User: The target is molybdopterin synthase catalytic subunit.

Target sequence: MIDNWLREIKENPQSKSAGMILIHNGIVRETSKDGKPVKGMKLSYDAKKLNEIIHDIKTKQGIVDVRVWINEGELKVGDDIMIVLVAGRLRTDVFPALQELVGKIKNEVVNEEEIF

Starting minibinder sequence: MKIKLIEIEEFPWDDDEGGPFDIRATVELDDENDPSWKEIYEIYFNEEYEDDPAELIAELFEYLASQ

Structure prediction before any mutation:
């Protein structure tokens, strides 16, 4: 998945203005907030809200491309939760954009339910 | 919160013109206060595009730690 995204970005002439790519990969970890062992989680997400947020991030100065994949379903420890990519001109454009995107996804888009 | 540099490696961007990126750095963030998620960050950049790669990675660390 990431290799395909990188290939598509490389092949897009408009991506020549990108000076960097930053990728977030969220992964299911073993320990809950209470310290209890976690077996996994159920993950769902609001696709309409996600698309709205992605479009907003794409409008920011210096942002060239945005890609998001969310692993909806029942996940086990060590499974990917999501992969988020921001390509842009400068780190002062890319770092804030990726952090805002990841933060909004966590707070406004995904619903996770721990399985004990 | 623990932030750990996992590796820095030459990124094989197979492009006749050398491509826009030649380095990949991989960073792990493990926040005990957010126990549901472990986070891996990968940053792709060109060594000549920015300052020293070490300074760029240090700035990424500071950014992640401030969140």
């Amino acid at each position: 998945m990431i290799d395909n995204w990188l290939r598509e970005i490389k092949e897009n002439p408009q991506s020549k203005s990108a000076g960097m790519i930053l990728i977030h990969n969220g992964i299911v970890r073993e320990t809950s907030k209470d310290g209890k062992p976690v077996k996994g989680m159920k993950l769902s997400y609001d696709a309409k809200k996600l698309n709205e947020i992605i479009h907003d991030i794409k409008t920011k100065q210096g942002i060239v491309d945005v890609r998001v994949w969310i692993n909806e379903g029942e996940l086990k420890v060590g499974d990917d939760i999501m992969i988020v990519l921001v390509a842009g001109r400068l780190r002062t454009d890319v770092f804030p954009a990726l952090q805002e995107l990841v933060g909004k996804i966590k707070n406004e888009v995904v619903n996770e339910e721990e399985i004990f | 919160m623990k932030i750990k540099l996992i590796e820095i490696e030459e990124f094989p961007w197979d492009d006749d013109e050398g491509g826009p990126f030649d380095i990949r750095a991989t960073v792990e963030l493990d926040d005990e206060n957010d126990p549901s998620w472990k986070e891996i960050y990968e940053i792709y950049f060109n060594e000549e595009y920015e300052d020293d790669p070490a300074e760029l990675i240090a700035e990424l660390f500071e950014y992640l730690a401030s969140q």

All structures and outcomes here are computed predictions, with no experiment behind them.

Is the binder variant Phe21Leu + Ile40Arg + Glu42Lys predicted to strengthen or weaken binding?

Reply: It is predicted to weaken it. The binder's Phe21 covers the target's Ala18, Gly19, Met20 and Ile21, whereas leucine reaches only Ile21. Arg40 and Lys42 keep their backbone hydrogen bonds to the target, so lost coverage is a plausible, though not isolated, cause.

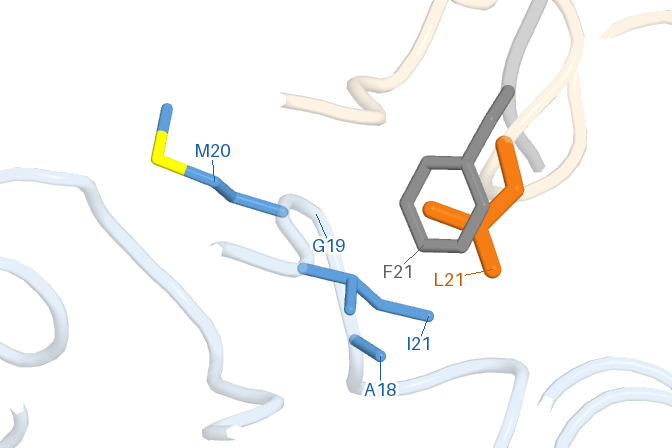
Phe21Leu beside target residues Ala18 to Ile21, with the old side chain gray, the new one orange and the target blue. Throughout, dashed lines are the polar contacts of just the one model drawn; a bond that most other predictions lack is treated as absent in the text.

User: Would Tyr41Pro + Phe45Ile + Gln67Leu lose grip on the target?

Reply: Yes, its predicted grip loosens greatly, and no reliable complex emerges. In the reference, binder Tyr41 lies against target Leu22, His24 and Leu98 and hydrogen-bonds to His24. Proline removes that ring and may distort the strand, though the other mutations could contribute.

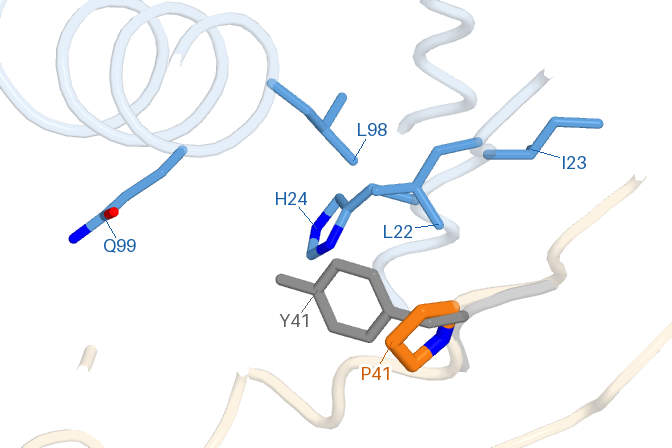
Tyr41Pro with target Leu22, His24 and Leu98.

User: Does Phe21Met + Tyr49Arg give the target a stronger partner than the reference?

Reply: No, the prediction is an equivalent one. Methionine, long and flexible, covers the same target stretch as phenylalanine. Binder position 49 goes from no stable contact to grazing target Gly19.

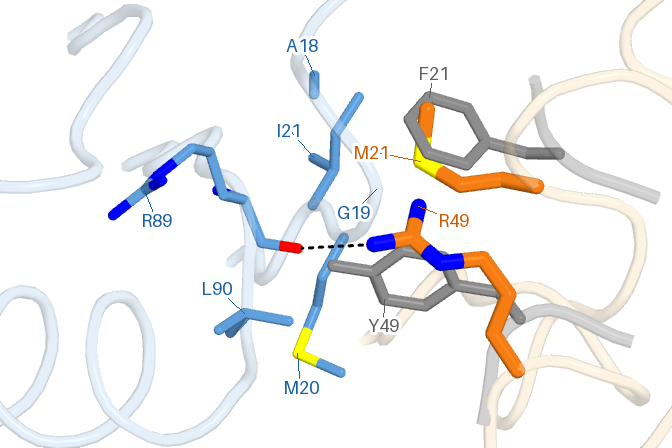
Phe21Met and Tyr49Arg with target Ala18 to Ile21, Arg89 and Leu90.

User: Comment on whether Phe21Tyr + Lys38Met + Tyr63Ser favours or disfavours binding.

Reply: It does neither in the model. Binder Tyr21 keeps most of the ring's contacts and hydrogen-bonds to the target's Ala18 backbone. Met38 preserves the backbone pairing with target Ile27, while Ser63 gives up target Pro96 but hydrogen-bonds to Gln99.

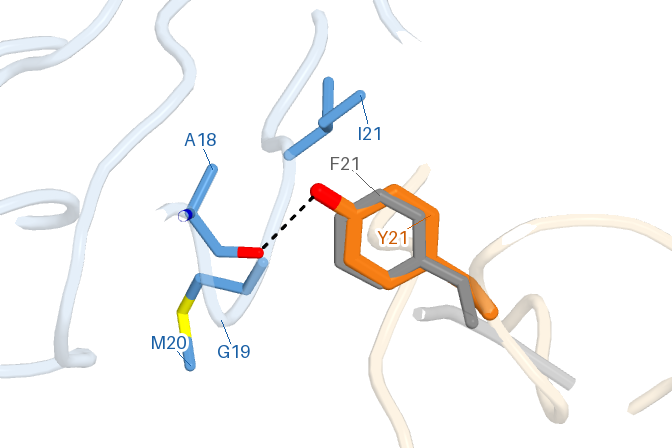
Phe21Tyr with target Ala18 to Ile21.

User: In the model, does Asp34Asn + Glu39Phe + Leu60Pro tighten or loosen the complex?

Reply: It loosens the modelled complex. Binder Asp34 and Glu39 both form salt bridges with target Lys106, which their neutral replacements cannot. Pro60 loses target Leu22 and may disturb the binder's helix. Either change could be responsible.

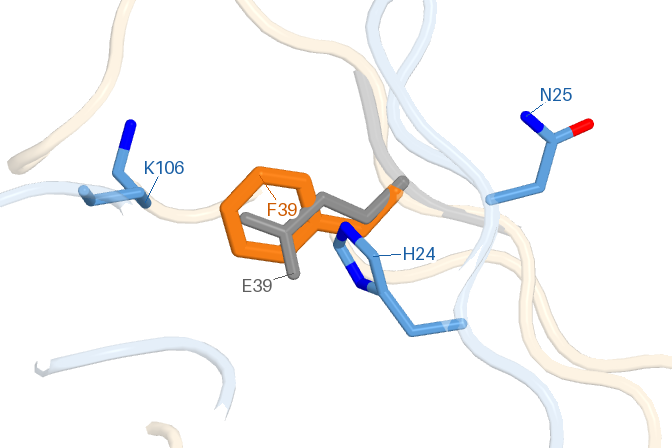
Glu39Phe with target His24, Asn25 and Lys106.

User: Is Lys38Thr + Glu50Gln predicted to strengthen or weaken binding?

Reply: Neither; predicted binding stays about the same. Binder Thr38 loses side-chain contact with target Ile27 but keeps the backbone pairing. Gln50 trades a salt bridge with target Arg91 for a hydrogen bond, so that charge seems dispensable.

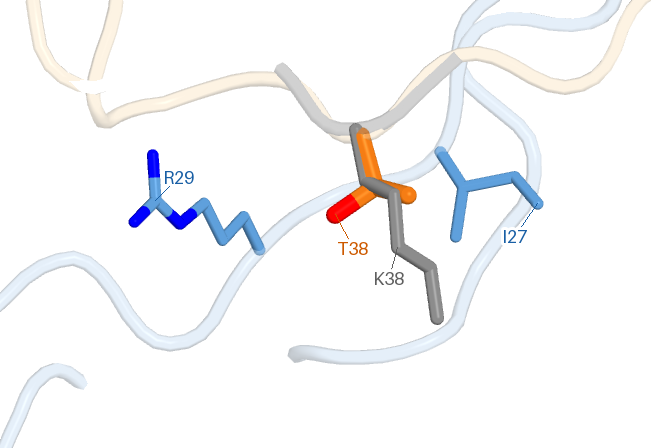
Lys38Thr with target Ile27 and Arg29.

User: Would Trp37Arg + Tyr44Phe + Tyr63Phe lose grip?

Reply: No, its predicted grip tightens, and it becomes the reference. Binder Arg37 touches less surface than tryptophan but turns a hydrogen bond with target Glu112 into a salt bridge, despite the like charge of target Lys106 nearby. Phe44 keeps tyrosine's contacts, and Phe63 still meets target Phe95 and Gln99. The new charge pair may explain the gain, but it is not isolated.

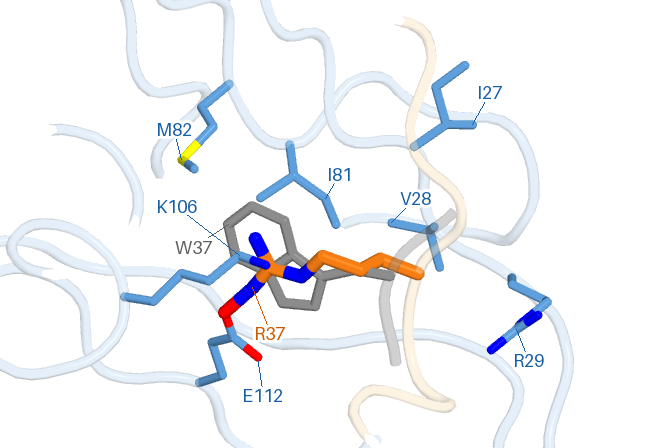
Trp37Arg with target Arg29, Ile81, Lys106 and Glu112.

User: Does Tyr41Gln + Tyr49Trp + Glu59Tyr make a stronger partner?

Reply: No, a far weaker one is predicted. Binder Gln41 loses target Leu98 and the hydrogen bond to His24. Tyr59 gives up the salt bridge to target Arg91, and Trp49's contact with target Gly19 apparently cannot compensate. Both variants replacing binder Tyr41 fare very poorly, suggesting its ring matters.

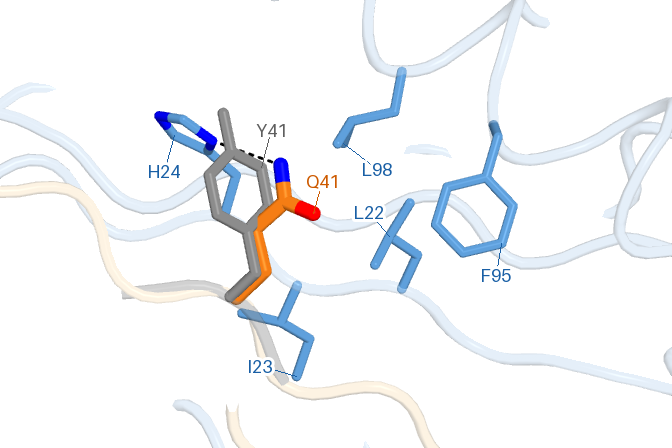
Tyr41Gln with target Leu22, His24 and Leu98.

User: Does Phe21Tyr + Phe44Tyr favour or disfavour binding?

Reply: Neither, as modelled. Binder Tyr21 again hydrogen-bonds to target Ala18, and either ring at binder position 44 rests against target Leu6, Ile21 and Ile23. The hydroxyl at 44 therefore seems unimportant to the earlier gain.

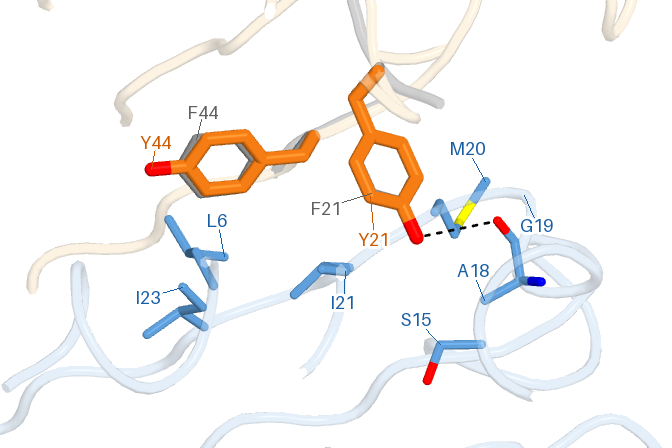
Phe21Tyr and Phe44Tyr with target Leu6, Ala18, Ile21 and Ile23.

User: Does Phe11Met + Phe21Tyr tighten or loosen the complex?

Reply: Neither; the modelled complex is about as tight. Binder Met11 loses phenylalanine's contact with target Leu6, while Tyr21 preserves the ring's coverage. That loop contact with Leu6 appears expendable.

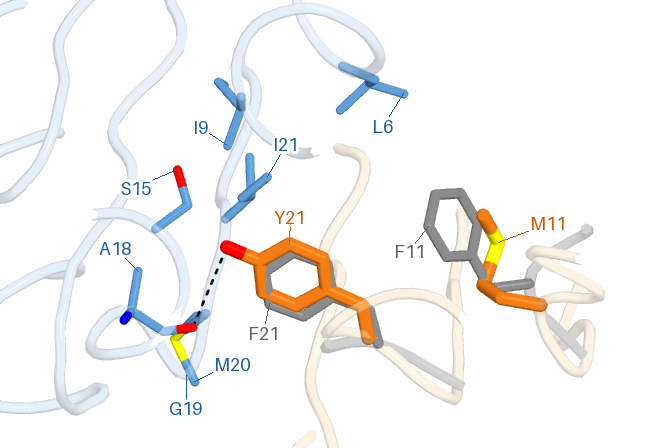
Phe11Met and Phe21Tyr with target Leu6 and Ala18 to Ile21.

User: Is Asp30Phe + Lys38Thr predicted to strengthen or weaken binding?

Reply: It is predicted to strengthen it, and both mutations enter the reference. Binder Phe30 replaces a salt bridge to target Arg29 with contact against it, a pairing that suits an aromatic ring and arginine's flat, charged group. Thr38 keeps its backbone bonding to target Ile27. Its earlier appearance in a neutral variant points toward Phe30, without proving it.

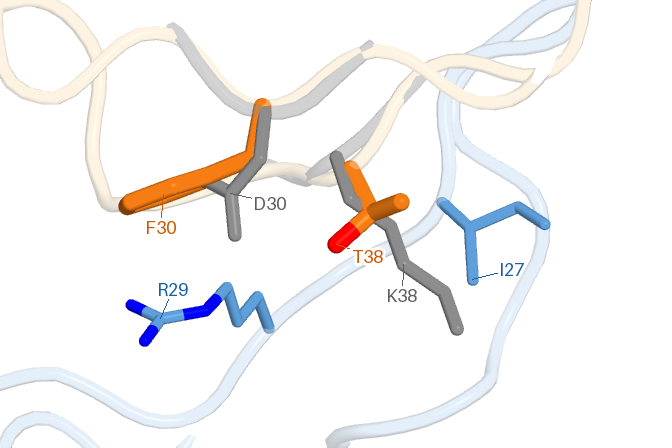
Asp30Phe and Lys38Thr with target Ile27 and Arg29.

User: Would Ile40Arg + Glu59Arg + Leu60Tyr lose grip?

Reply: Yes, its predicted grip loosens. Binder Arg59 loses glutamate's salt bridge to target Arg91, which may now repel it. Tyr60 meets target Arg91 and Phe95 but leaves Leu22. Arg40 adds contact with target Ile27, apparently too little to offset these losses.

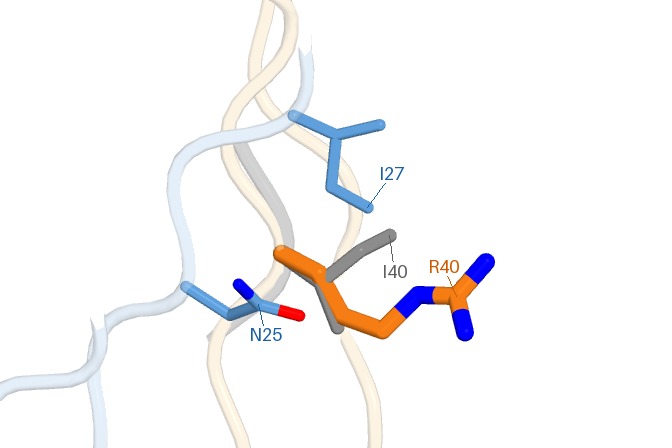
Ile40Arg with target Asn25 and Ile27.

User: Does Glu59Asp + Leu60Phe make a stronger partner?

Reply: No, an equivalent one is predicted. Both mutations conserve the chemistry: binder Asp59 still pairs with target Arg91, and Phe60, like leucine, touches target Leu22 and Phe95.

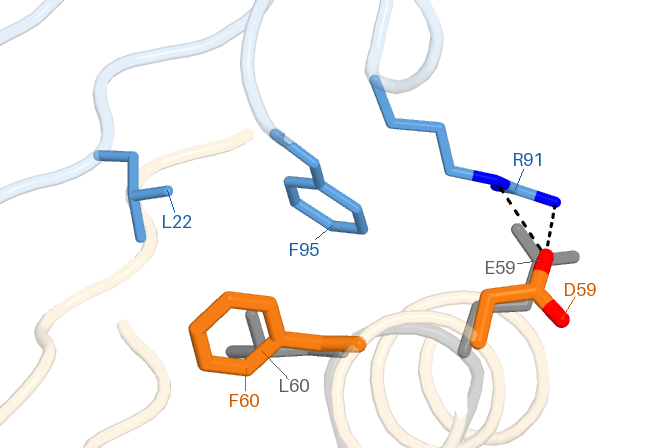
Glu59Asp and Leu60Phe with target Leu22, Arg91 and Phe95.

User: Does Glu50Gln + Leu60Phe favour or disfavour binding?

Reply: The model shows neither. Binder Gln50 exchanges its salt bridge for hydrogen bonds involving target Gly19, Arg89 and Arg91, which may compensate. Phe60 again retains leucine's hydrophobic partners.

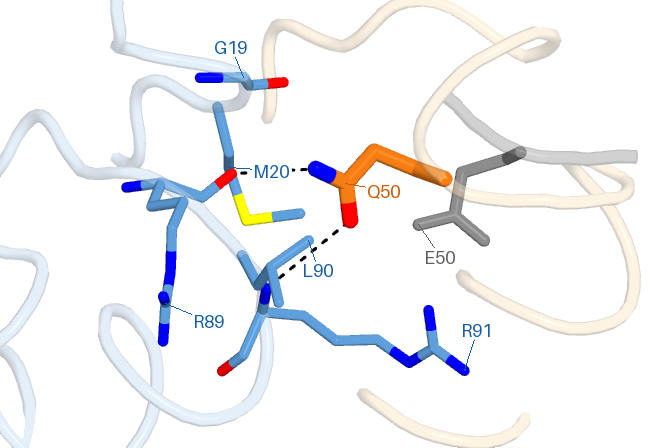
Glu50Gln with target Gly19, Arg89, Leu90 and Arg91.

User: Does Trp13Arg + Arg37Lys + Phe44Lys tighten or loosen the complex?

Reply: It loosens the predicted complex. Binder Arg13 loses tryptophan's contacts with target Leu6 and Lys10, and Lys44 loses side-chain contact with target Ile21 and Ile23. Lys37 retains the salt bridge to target Glu112, so replacing aromatic rings with charges on a largely hydrophobic patch is the likelier cause.

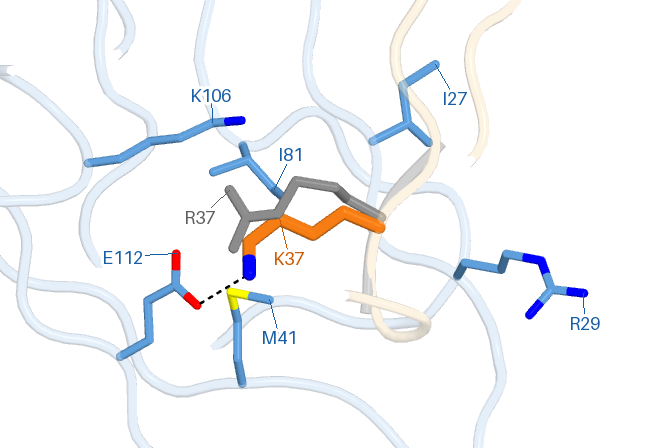
Arg37Lys with target Ile81, Lys106 and Glu112.

User: Is Phe21Thr + Leu60Tyr predicted to strengthen or weaken binding?

Reply: It is predicted to weaken it greatly. Small, polar Thr21 on the binder makes no lasting contact with target Ala18 to Ile21, and Tyr60 keeps target Phe95 but loses Leu22. Both losses echo earlier weaker variants and may add up.

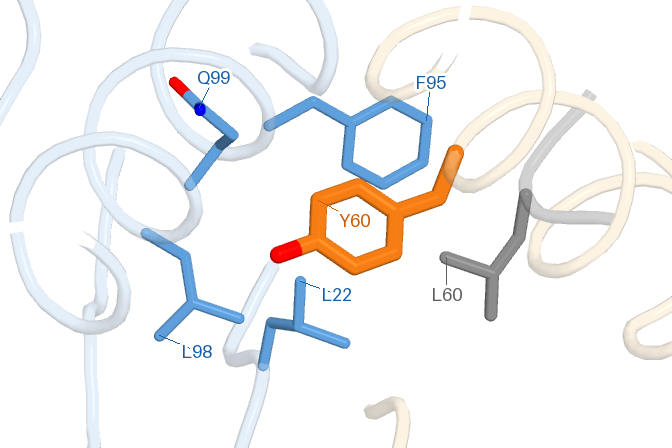
Leu60Tyr with target Leu22, Phe95, Leu98 and Gln99.

User: Would Ile40Leu + Tyr49Thr lose grip?

Reply: No, its predicted grip stays about the same. Binder Leu40 keeps the backbone pairing with target Asn25 and adds contact with Ile27. In this reference, binder Tyr49 reaches target Met20, Arg89, Leu90 and Arg91, all of which threonine loses. The contacts do not explain why that costs so little.

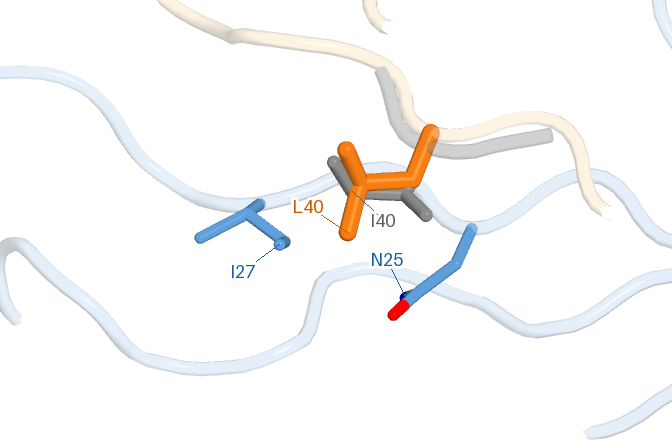
Ile40Leu with target Asn25 and Ile27.

User: Does Leu60Trp + Phe63Met make a stronger partner?

Reply: No, a weaker one is predicted. Binder Trp60 meets target Met20, Arg91 and Phe95 but misses Leu22, perhaps because it is too bulky. Met63 abandons target Phe95, Pro96 and Gln99 and only brushes Arg91, so the two effects cannot be separated.

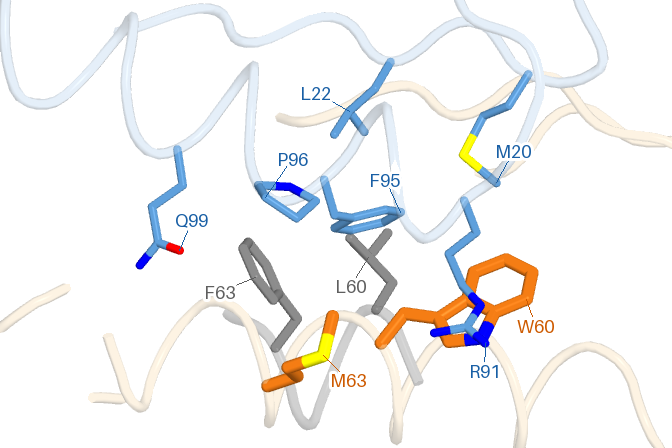
Leu60Trp and Phe63Met with target Met20, Leu22, Arg91, Phe95, Pro96 and Gln99.

User: Which design is best overall, and what does this target want?

Reply: The best predicted design carries Asp30Phe + Trp37Arg + Lys38Thr + Tyr44Phe + Tyr63Phe, and its interface is modelled with confidence.

Final sequence: MKIKLIEIEEFPWDDDEGGPFDIRATVELFDENDPSRTEIYEIFFNEEYEDDPAELIAELFEFLASQ

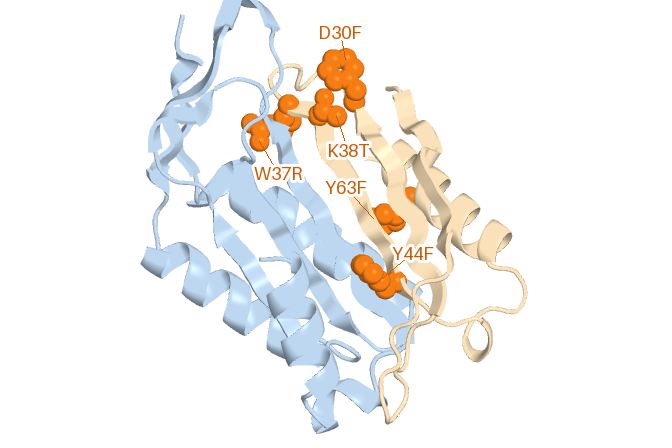
The whole final complex, with the target pale blue, the binder pale orange and side chains that differ from the start as orange spheres.

The predictions favour a binder strand whose positions 38, 40, 42 and 44 pair through the backbone with target Ile27, Asn25, Ile23 and Ile21. Around it, they favour binder Tyr41 against target Leu22, His24 and Leu98, and aromatic rings at binder 13 and 44 near target Leu6. Binder 21 suits phenylalanine, tyrosine or methionine, all of which span target Ala18 to Ile21. Binder 60 suits leucine or phenylalanine, which reach both target Leu22 and Phe95.

Among the target's charged residues, the predictions favour a positive binder 37 facing Glu112, an aromatic binder 30 against Arg29, acids at binder 34 and 39 near Lys106, and an acid at binder 59 near Arg91. Binder 49 and 50 appear tolerant.

Most of these preferences are inferred from combined mutations. With that caveat, the predictions argue against proline in the binder's contacting strand or helix, replacing Tyr41, leucine or threonine at 21, tyrosine or tryptophan at 60, and positive charges at 13, 44 or 59.